Designing a minibinder for a Streptomyces SMI1/KNR4 family protein

The target is an SMI1/KNR4 family protein from Streptomyces.

Target sequence: MKLFRKPRVYPEGPFWSVYARLVDEGFVDDRQSQGLTESAIEEISRDQGVLLVPQYADFLRCMGAGSGRTLIGETIFHPAVLGIRANAEAMCAEFGIDCDFRDALFVASHQGYIYYYVDLRDGGVHCLTEDSVGAVRVADSFSAFLYDFVKSA

Starting binder: GEEELEKRILRYAADGKSDHFRKIRRYVRKRVEKHVKDEDQAEEFIKLIERVVSKVLADVDDEELRAALKNLLKDLIELVRREARKKAQ

Computed backbone of the complex, before any changes:
């Protein structure tokens, strides 16, 4: 038995453009995406101490609680993402990495030794590891980062 | 050794907080620094890590936790090999 699912019409915006591509390419099952309530999104904003960039907020509303097998085992979904900034700062203190995070929004980590943050000044995403001297820019936006991150995972 | 590593991994399994990974990595790094002199000893330590992670995985059904533990195993193996190579230089 085959049934075509009618294509979902997504809101406009950079996150939704990437999300649609990920769904079309088979990396995300839209039926399994679970978004966060506004209360949980506010909790993340409070935990980070900064306002959330719109692309990241859209990600959280759409799939911030998970999406099937997409990115399972990474620290990117609520509630695991809570405390991510504090953990990145603790890593930097442990390894003597001198970074200024006043304009950083932490969005993901891998195994507690790789962290990704959005630079709030220009929207670029940076990668920080326990071995680095400083962060390295890895994407021009959260949405671009997400596309690469899902496909590399 | 084996019991201590298992305790640390089980703390992660209980609450899912990523700071446990940093502590596990620190523990493993210190063990390599102190006890691993060559590549053969590195592979023996890797076998110990494999046994411990496999033991924990045998009792875990949660897909997210299983994925994180598999990532942990892969990354700890690479850490041991990397640290052992540094000592050989």
């Amino acid at each position: 038995m085959k049934l075509f699912r009618k294509p979902r019409v997504y809101p406009e915006g950079p996150f939704w453009s990437v999300y649609a591509r990920l769904v079309d390419e088979g990396f995300v099952d839209d039926r399994q995406s679970q978004g966060l309530t506004e209360s949980a999104i506010e909790e993340i904003s409070r935990d980070q101490g900064v306002l959330l960039v719109p692309q990241y907020a859209d990600f959280l509303r759409c799939m911030g609680a998970g999406s099937g097998r997409t990115l399972i085992g990474e620290t990117i979904f609520h509630p695991a993402v809570l405390g991510i900034r504090a953990n990145a700062e603790a890593m930097c203190a442990e390894f003597g990495i001198d970074c200024d995070f006043r304009d950083a929004l932490f969005v993901a980590s891998h195994q507690g030794y790789i962290y990704y943050y959005v630079d709030l000044r220009d929207g670029g995403v940076h990668c920080l590891t326990e071995d680095s001297v400083g962060a390295v820019r890895v994407a021009d936006s959260f949405s671009a980062f997400l596309y690469d991150f899902v496909k590399s995972a | 050794g084996e019991e201590e590593l298992e305790k640390r991994i089980l703390r992660y399994a209980a609450d899912g907080k990523s700071d446990h990974f940093r502590k596990i990595r620190r523990y493993v790094r210190k063990r390599v620094e102190k006890h691993v002199k060559d590549e053969d000893q590195a592979e023996e330590f890797i076998k110990l890590i494999e046994r411990v992670v496999s033991k924990v995985l045998a009792d875990v059904d949660d897909e997210e936790l299983r994925a994180a533990l598999k990532n942990l195993l892969k990354d700890l193996i690479e850490l041991v090999r990397r640290e052992a190579r540094k000592k050989a230089q």

Every structure and outcome here is a computed prediction, and nothing has been measured.

1. The first step is Arg26→Phe/Asp75→Glu. In binder helix 2, Arg26 forms a salt bridge with target Glu94; in helix 4, Asp75 hydrogen-bonds to target His110 and Tyr113. The result is a large predicted loss. The binder cannot be placed reliably, and either the missing charge or the longer acid could be responsible.

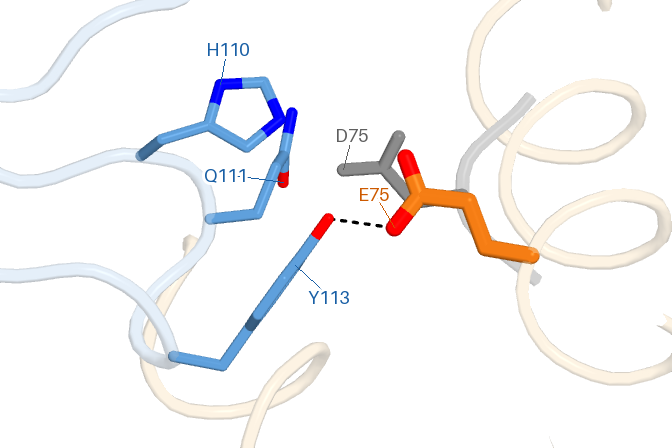
Asp75→Glu near target His110, Gln111 and Tyr113, with the old side chain gray, the new one orange and target residues blue. Each close-up shows one of several predicted models, with close polar atoms joined by dashes; the discussion ignores those that don't recur across predictions.

2. Asp19→Glu/Glu64→Asp changes two residues that only graze the target, at Asn87 and the Ile72–Glu74 loop respectively. A predicted gain makes this the current lead. Glu19 stays peripheral, while Asp64 rests on target Ile72 and hydrogen-bonds to the Gly73 backbone. The shorter acid may suit this loop better.

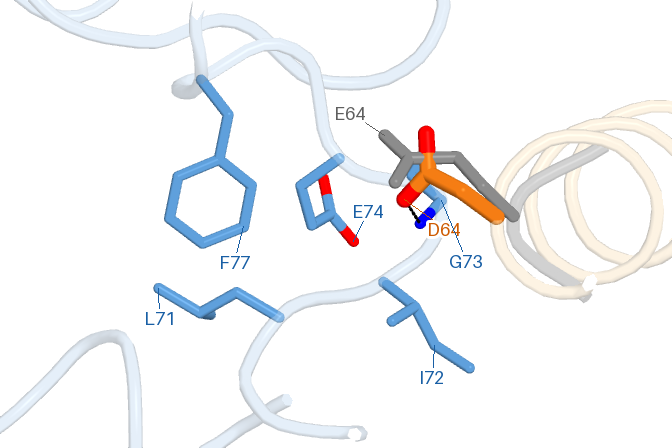
Glu64→Asp beside target Ile72, Gly73 and Glu74.

3. Next comes Ser18→Leu/Asp61→Glu/Asn71→Met. Ser18 touches target Thr75 and hydrogen-bonds to Asn87, Asp61 sits in a loop without lasting contacts, and Asn71 lies against target His110 and Gln111. All three mutations carry forward on a predicted gain. Leu18 nestles among target Thr75, Ile84, Asn87, Ser109, Gly112 and Tyr115, and Met71 extends its reach to Gly73 and Glu74. The added nonpolar packing probably outweighs binder Arg22 losing target Met91 and Glu94.

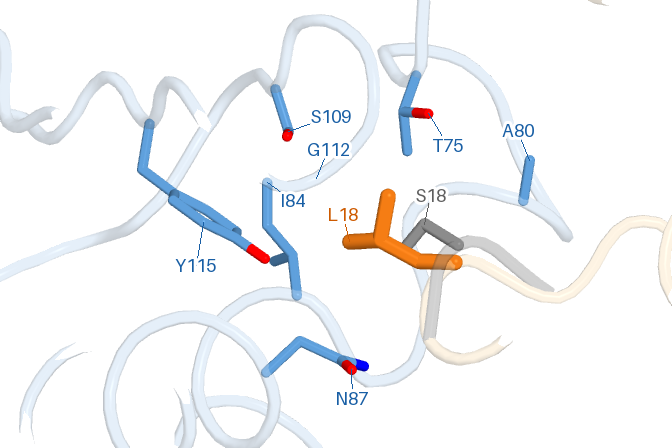
Ser18→Leu among target Thr75, Ile84, Asn87, Ser109, Gly112 and Tyr115.

4. Arg22→Gln/Asp75→Ser replaces an arginine touching target Asn87 and Gly112, and the aspartate bonded to His110 and Tyr113. The predicted loss is large. Neither new residue holds a steady contact, and binder Leu18 loses target Gly112 and Tyr115. Shortening a polar anchor on each helix may leave too little to position the binder.

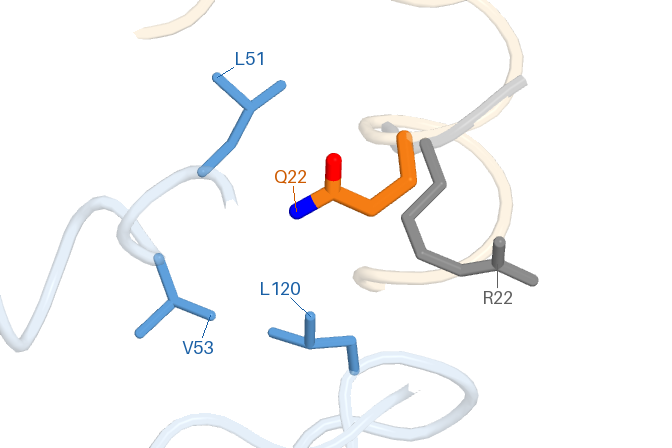
Arg22→Gln with target Leu51, Val53 and Leu120, the old binder overlaid on the new pose.

5. Arg26→Lys/Ala68→Glu alters the partner of target Glu94 and a helix 4 alanine that touches target Gly73 and bonds through its backbone to Gln111. This brings a large predicted loss. Lys26 hardly reaches Glu94, which pairs with binder Arg22 instead. Glu68 loses the Gln111 bond and Leu18's packing thins, suggesting that a long acid fits poorly between these target loops.

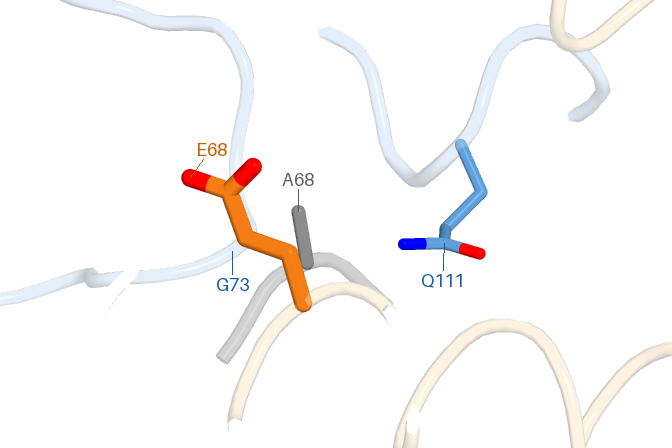
Ala68→Glu beside target Gly73 and Gln111.

6. Leu18→His/Phe21→Thr swaps the leucine in the pocket around target Ile84 and Tyr115, and a helix 2 ring resting on Gln111. A predicted loss follows. His18 hydrogen-bonds to target Thr75 but otherwise touches only Gly112, while Thr21 bonds to the Gln111 backbone. The new hydrogen bonds apparently cannot replace the lost packing.

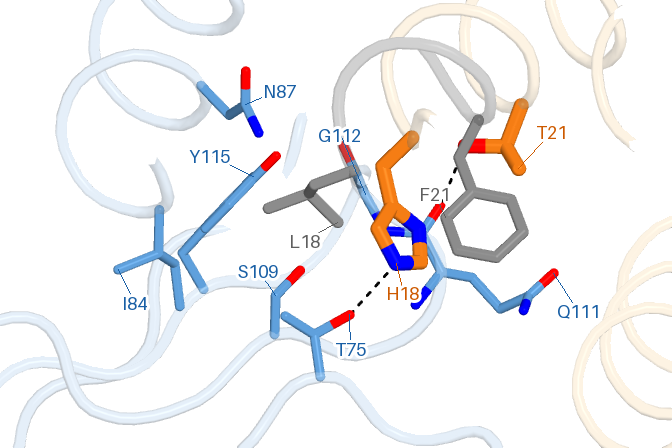
Leu18→His/Phe21→Thr near target Thr75, Ile84, Gln111 and Tyr115.

7. Phe21→Arg/Arg26→Lys/Asp75→Asn changes the residues facing target Gln111, Glu94 and the His110/Tyr113 pair, respectively. The design suffers a large predicted loss. Arg21 hydrogen-bonds to Gln111 and Asn75 keeps both of the aspartate's bonds, but Lys26 touches Glu94 without a salt bridge. Binder Ala68 also loses target Gly73 and Gln111, so the damage may be spread over both helices.

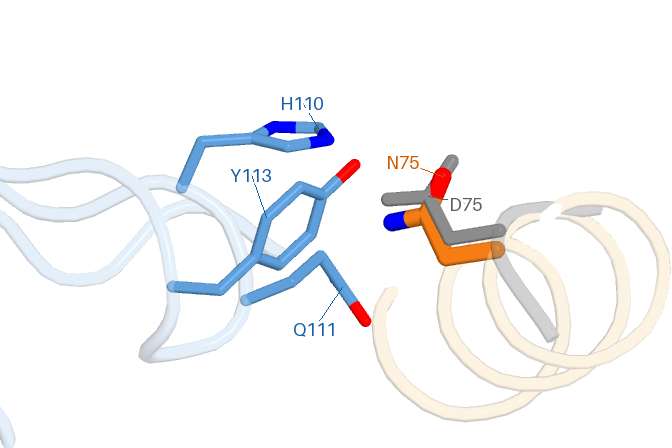
Asp75→Asn beside target His110, Gln111 and Tyr113.

8. In Glu19→Asp/Phe21→Trp/Leu79→Phe, the outgoing Phe21 leans on target Gln111, while Glu19 and Leu79 merely brush Asn87 and Glu130. The outcome is a large predicted loss. The new residues make much the same contacts, though binder Ala68 loses its bond to Gln111. Larger rings might disturb the helices, but the contacts explain little of the drop.

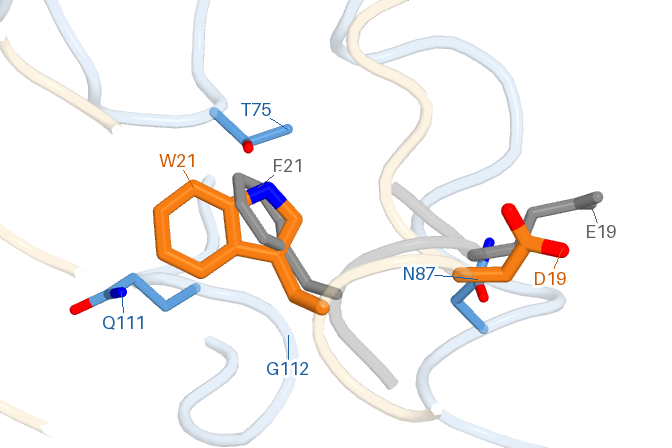
Phe21→Trp/Glu19→Asp near target Thr75, Asn87, Gln111 and Gly112.

9. Glu63→Trp/Ala68→His replaces the helix 4 acid paired with target Arg69 and the alanine beside Gly73 and Gln111. This gives a predicted loss. Trp63 lies against Arg69 without a salt bridge, His68 lacks the Gln111 bond, and Leu18 slips from target Gly112 and Tyr115. Lost charge pairing and crowding are both plausible causes.

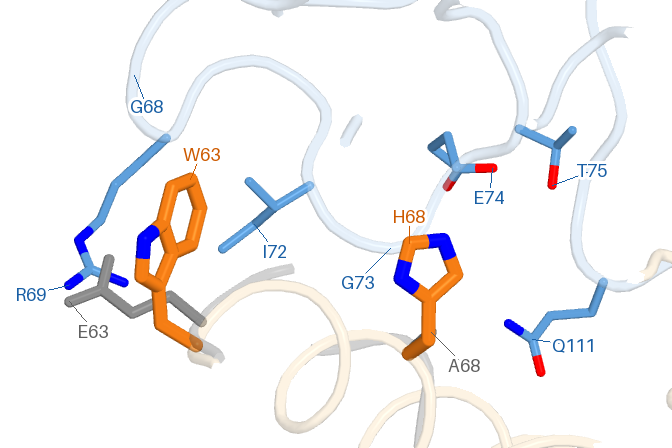
Ala68→His/Glu63→Trp near target Arg69, Ile72, Gly73 and Gln111.

10. Leu18→Val/Glu63→Gln shortens the residue in the target's Ile84/Tyr115 pocket and neutralizes the partner of its Arg69. A large predicted loss results, with no dependable binding position. Valine may underfill the pocket, and glutamine cannot form a salt bridge, but their effects cannot be separated.

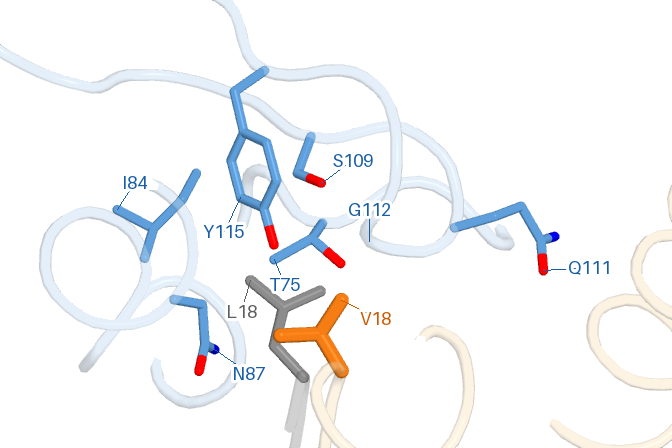
Leu18→Val near target Thr75, Ile84, Asn87 and Tyr115.

11. Arg26→His/Ala67→Ser/Ala68→His involves the salt bridge to target Glu94 and two alanines resting on target Ile72 and Gly73. The prediction is a large loss. Ser67 keeps Ile72, and His26 offers Glu94 only a hydrogen bond. His68 bonds to the Gly73 backbone but not Gln111, and binder Met71 leaves target His110. Weaker charge pairing and bulk at position 68 could both contribute.

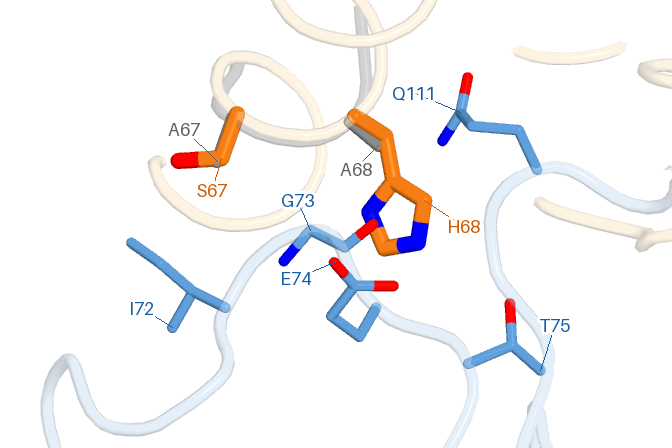
Ala68→His/Ala67→Ser along target Ile72–Thr75 and Gln111.

12. Phe21→Leu/Ala68→Ser changes two residues that contact target Gln111, one from each helix. The pair yields a predicted gain and becomes the current lead. Leu21 preserves the packing, while Ser68 keeps the alanine's contacts and adds a hydrogen bond to Gln111. Serine seems small enough to supply a hydroxyl without crowding, though the leucine may share the credit.

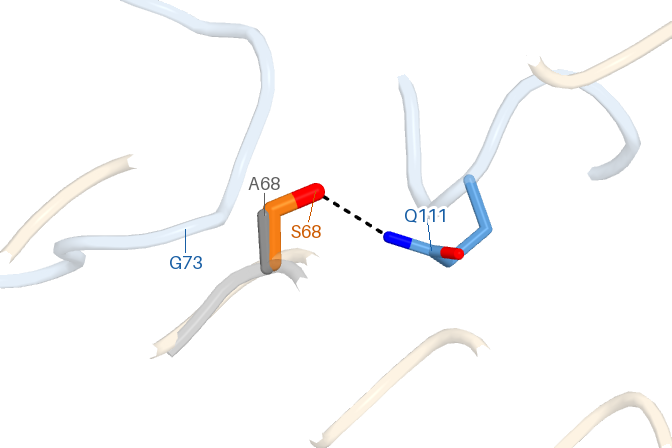
Ala68→Ser beside target Gly73 and Gln111.

13. Arg25→Met/Glu63→Ile removes the salt bridges to target Glu130 and Arg69; Arg25, in helix 2, also lies against Tyr113. There is a large predicted loss. Met25 retains Tyr113, Ile63 scarcely meets the target, and binder Arg82 loses its bridge to target Asp131. Nonpolar side chains appear to be poor substitutes opposite these charges.

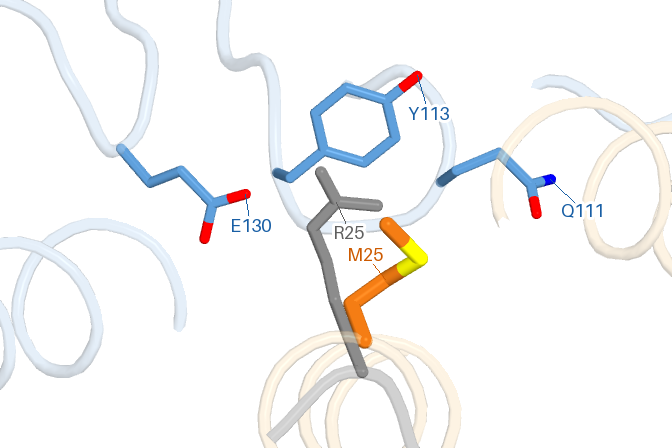
Arg25→Met near target Gln111, Tyr113 and Glu130.

14. Arg22→Met/Ala67→Lys/Asp75→Glu changes an arginine now bonded to target Asn87 and Glu94, the alanine on Ile72, and the aspartate at His110 and Tyr113. The variant shows a large predicted loss and has no trustworthy docked structure. Asp75→Glu is shared with step 1, which makes its extra length suspect, although other mutations accompany it both times.

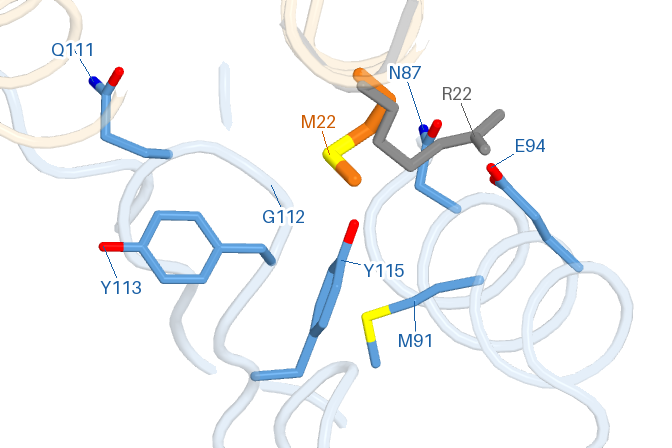
Arg22→Met near target Asn87, Met91, Glu94 and Gly112, with the variant overlaid on the earlier design's pose.

15. Leu18→His/Asp64→Tyr/Ser68→Thr alters the pocket leucine and the residues hydrogen-bonded to target Gly73 and Gln111. It comes out as a predicted loss. His18 bonds to target Thr75, Asn87 and Tyr115 but misses Ile84 and Ser109. Tyr64 gives up the Gly73 bond, and Thr68 makes one there while losing serine's extra bond to Gln111. As in step 6, the pocket seems to value nonpolar filling over hydrogen bonds.

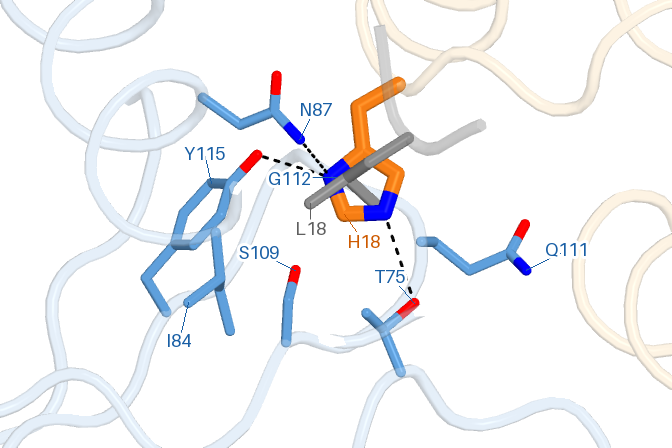
Leu18→His among target Thr75, Ile84, Asn87, Ser109 and Tyr115.

16. Glu19→Gln/Asp75→Asn turns two acids into amides, one skimming target Asn87 and one bonded to His110 and Tyr113. The prediction is essentially unchanged, so the current lead stays. Gln19 makes a backbone hydrogen bond to Asn87, and Asn75 still bonds to His110 and rests on Tyr113. Size and polarity may matter more than charge at position 75, which points to the other mutations for step 7's loss.

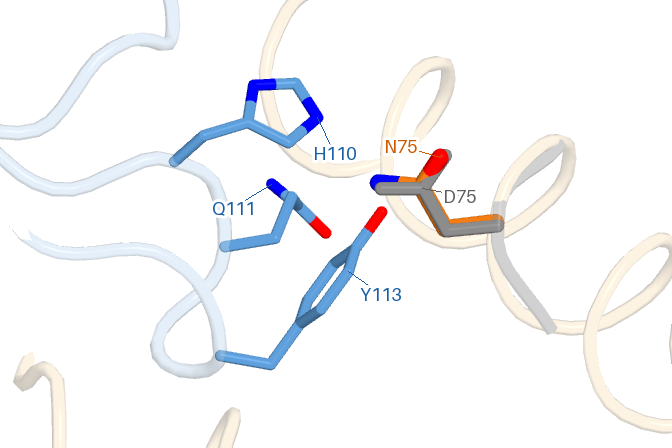
Asp75→Asn near target His110, Gln111 and Tyr113.

The best design comes from step 12. It carries Ser18→Leu/Asp19→Glu/Phe21→Leu/Asp61→Glu/Glu64→Asp/Ala68→Ser/Asn71→Met, and shows a large predicted gain over the start, with a confidently modelled interface.

Final binder: GEEELEKRILRYAADGKLEHLRKIRRYVRKRVEKHVKDEDQAEEFIKLIERVVSKVLADVEDEDLRASLKMLLKDLIELVRREARKKAQ

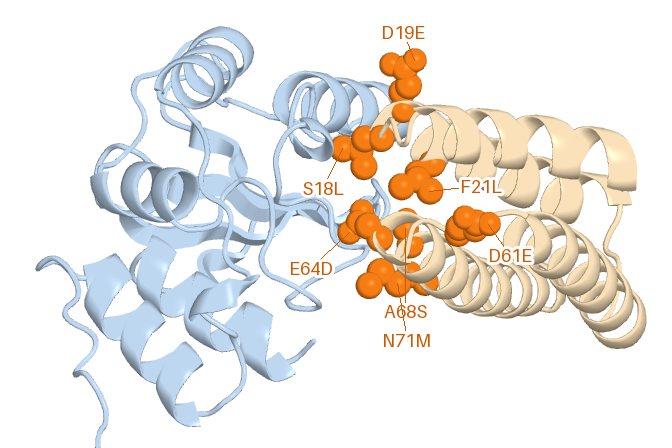
The final complex, with the target pale blue, the binder pale orange and side chains that differ from the start as orange spheres.

What does this target want? Mutations always came in groups, so individual preferences are inferences. On binder helix 2, the predictions favor leucine at 18 to fill the pocket by target Ile84 and Tyr115, and a medium-sized nonpolar residue at 21 against Gln111. They also favor arginines at 22, 25 and 26 facing target Glu94 and Glu130. Binder Arg29 and Arg82, never varied, add bridges to target Glu130 and Asp131.

On helix 4, they favor glutamate at 63 for target Arg69, and compact Asp64, Ala67 and Ser68 along the target's Ile72–Gly73 loop, with the serine also bonding to Gln111. Methionine at 71 and aspartate, or perhaps asparagine, at 75 cover target His110 and its neighbors. The predictions disfavor histidine or valine at 18, bulk at 68, glutamate or serine at 75, and giving up the salt bridges, even by exchanging Arg26 for lysine.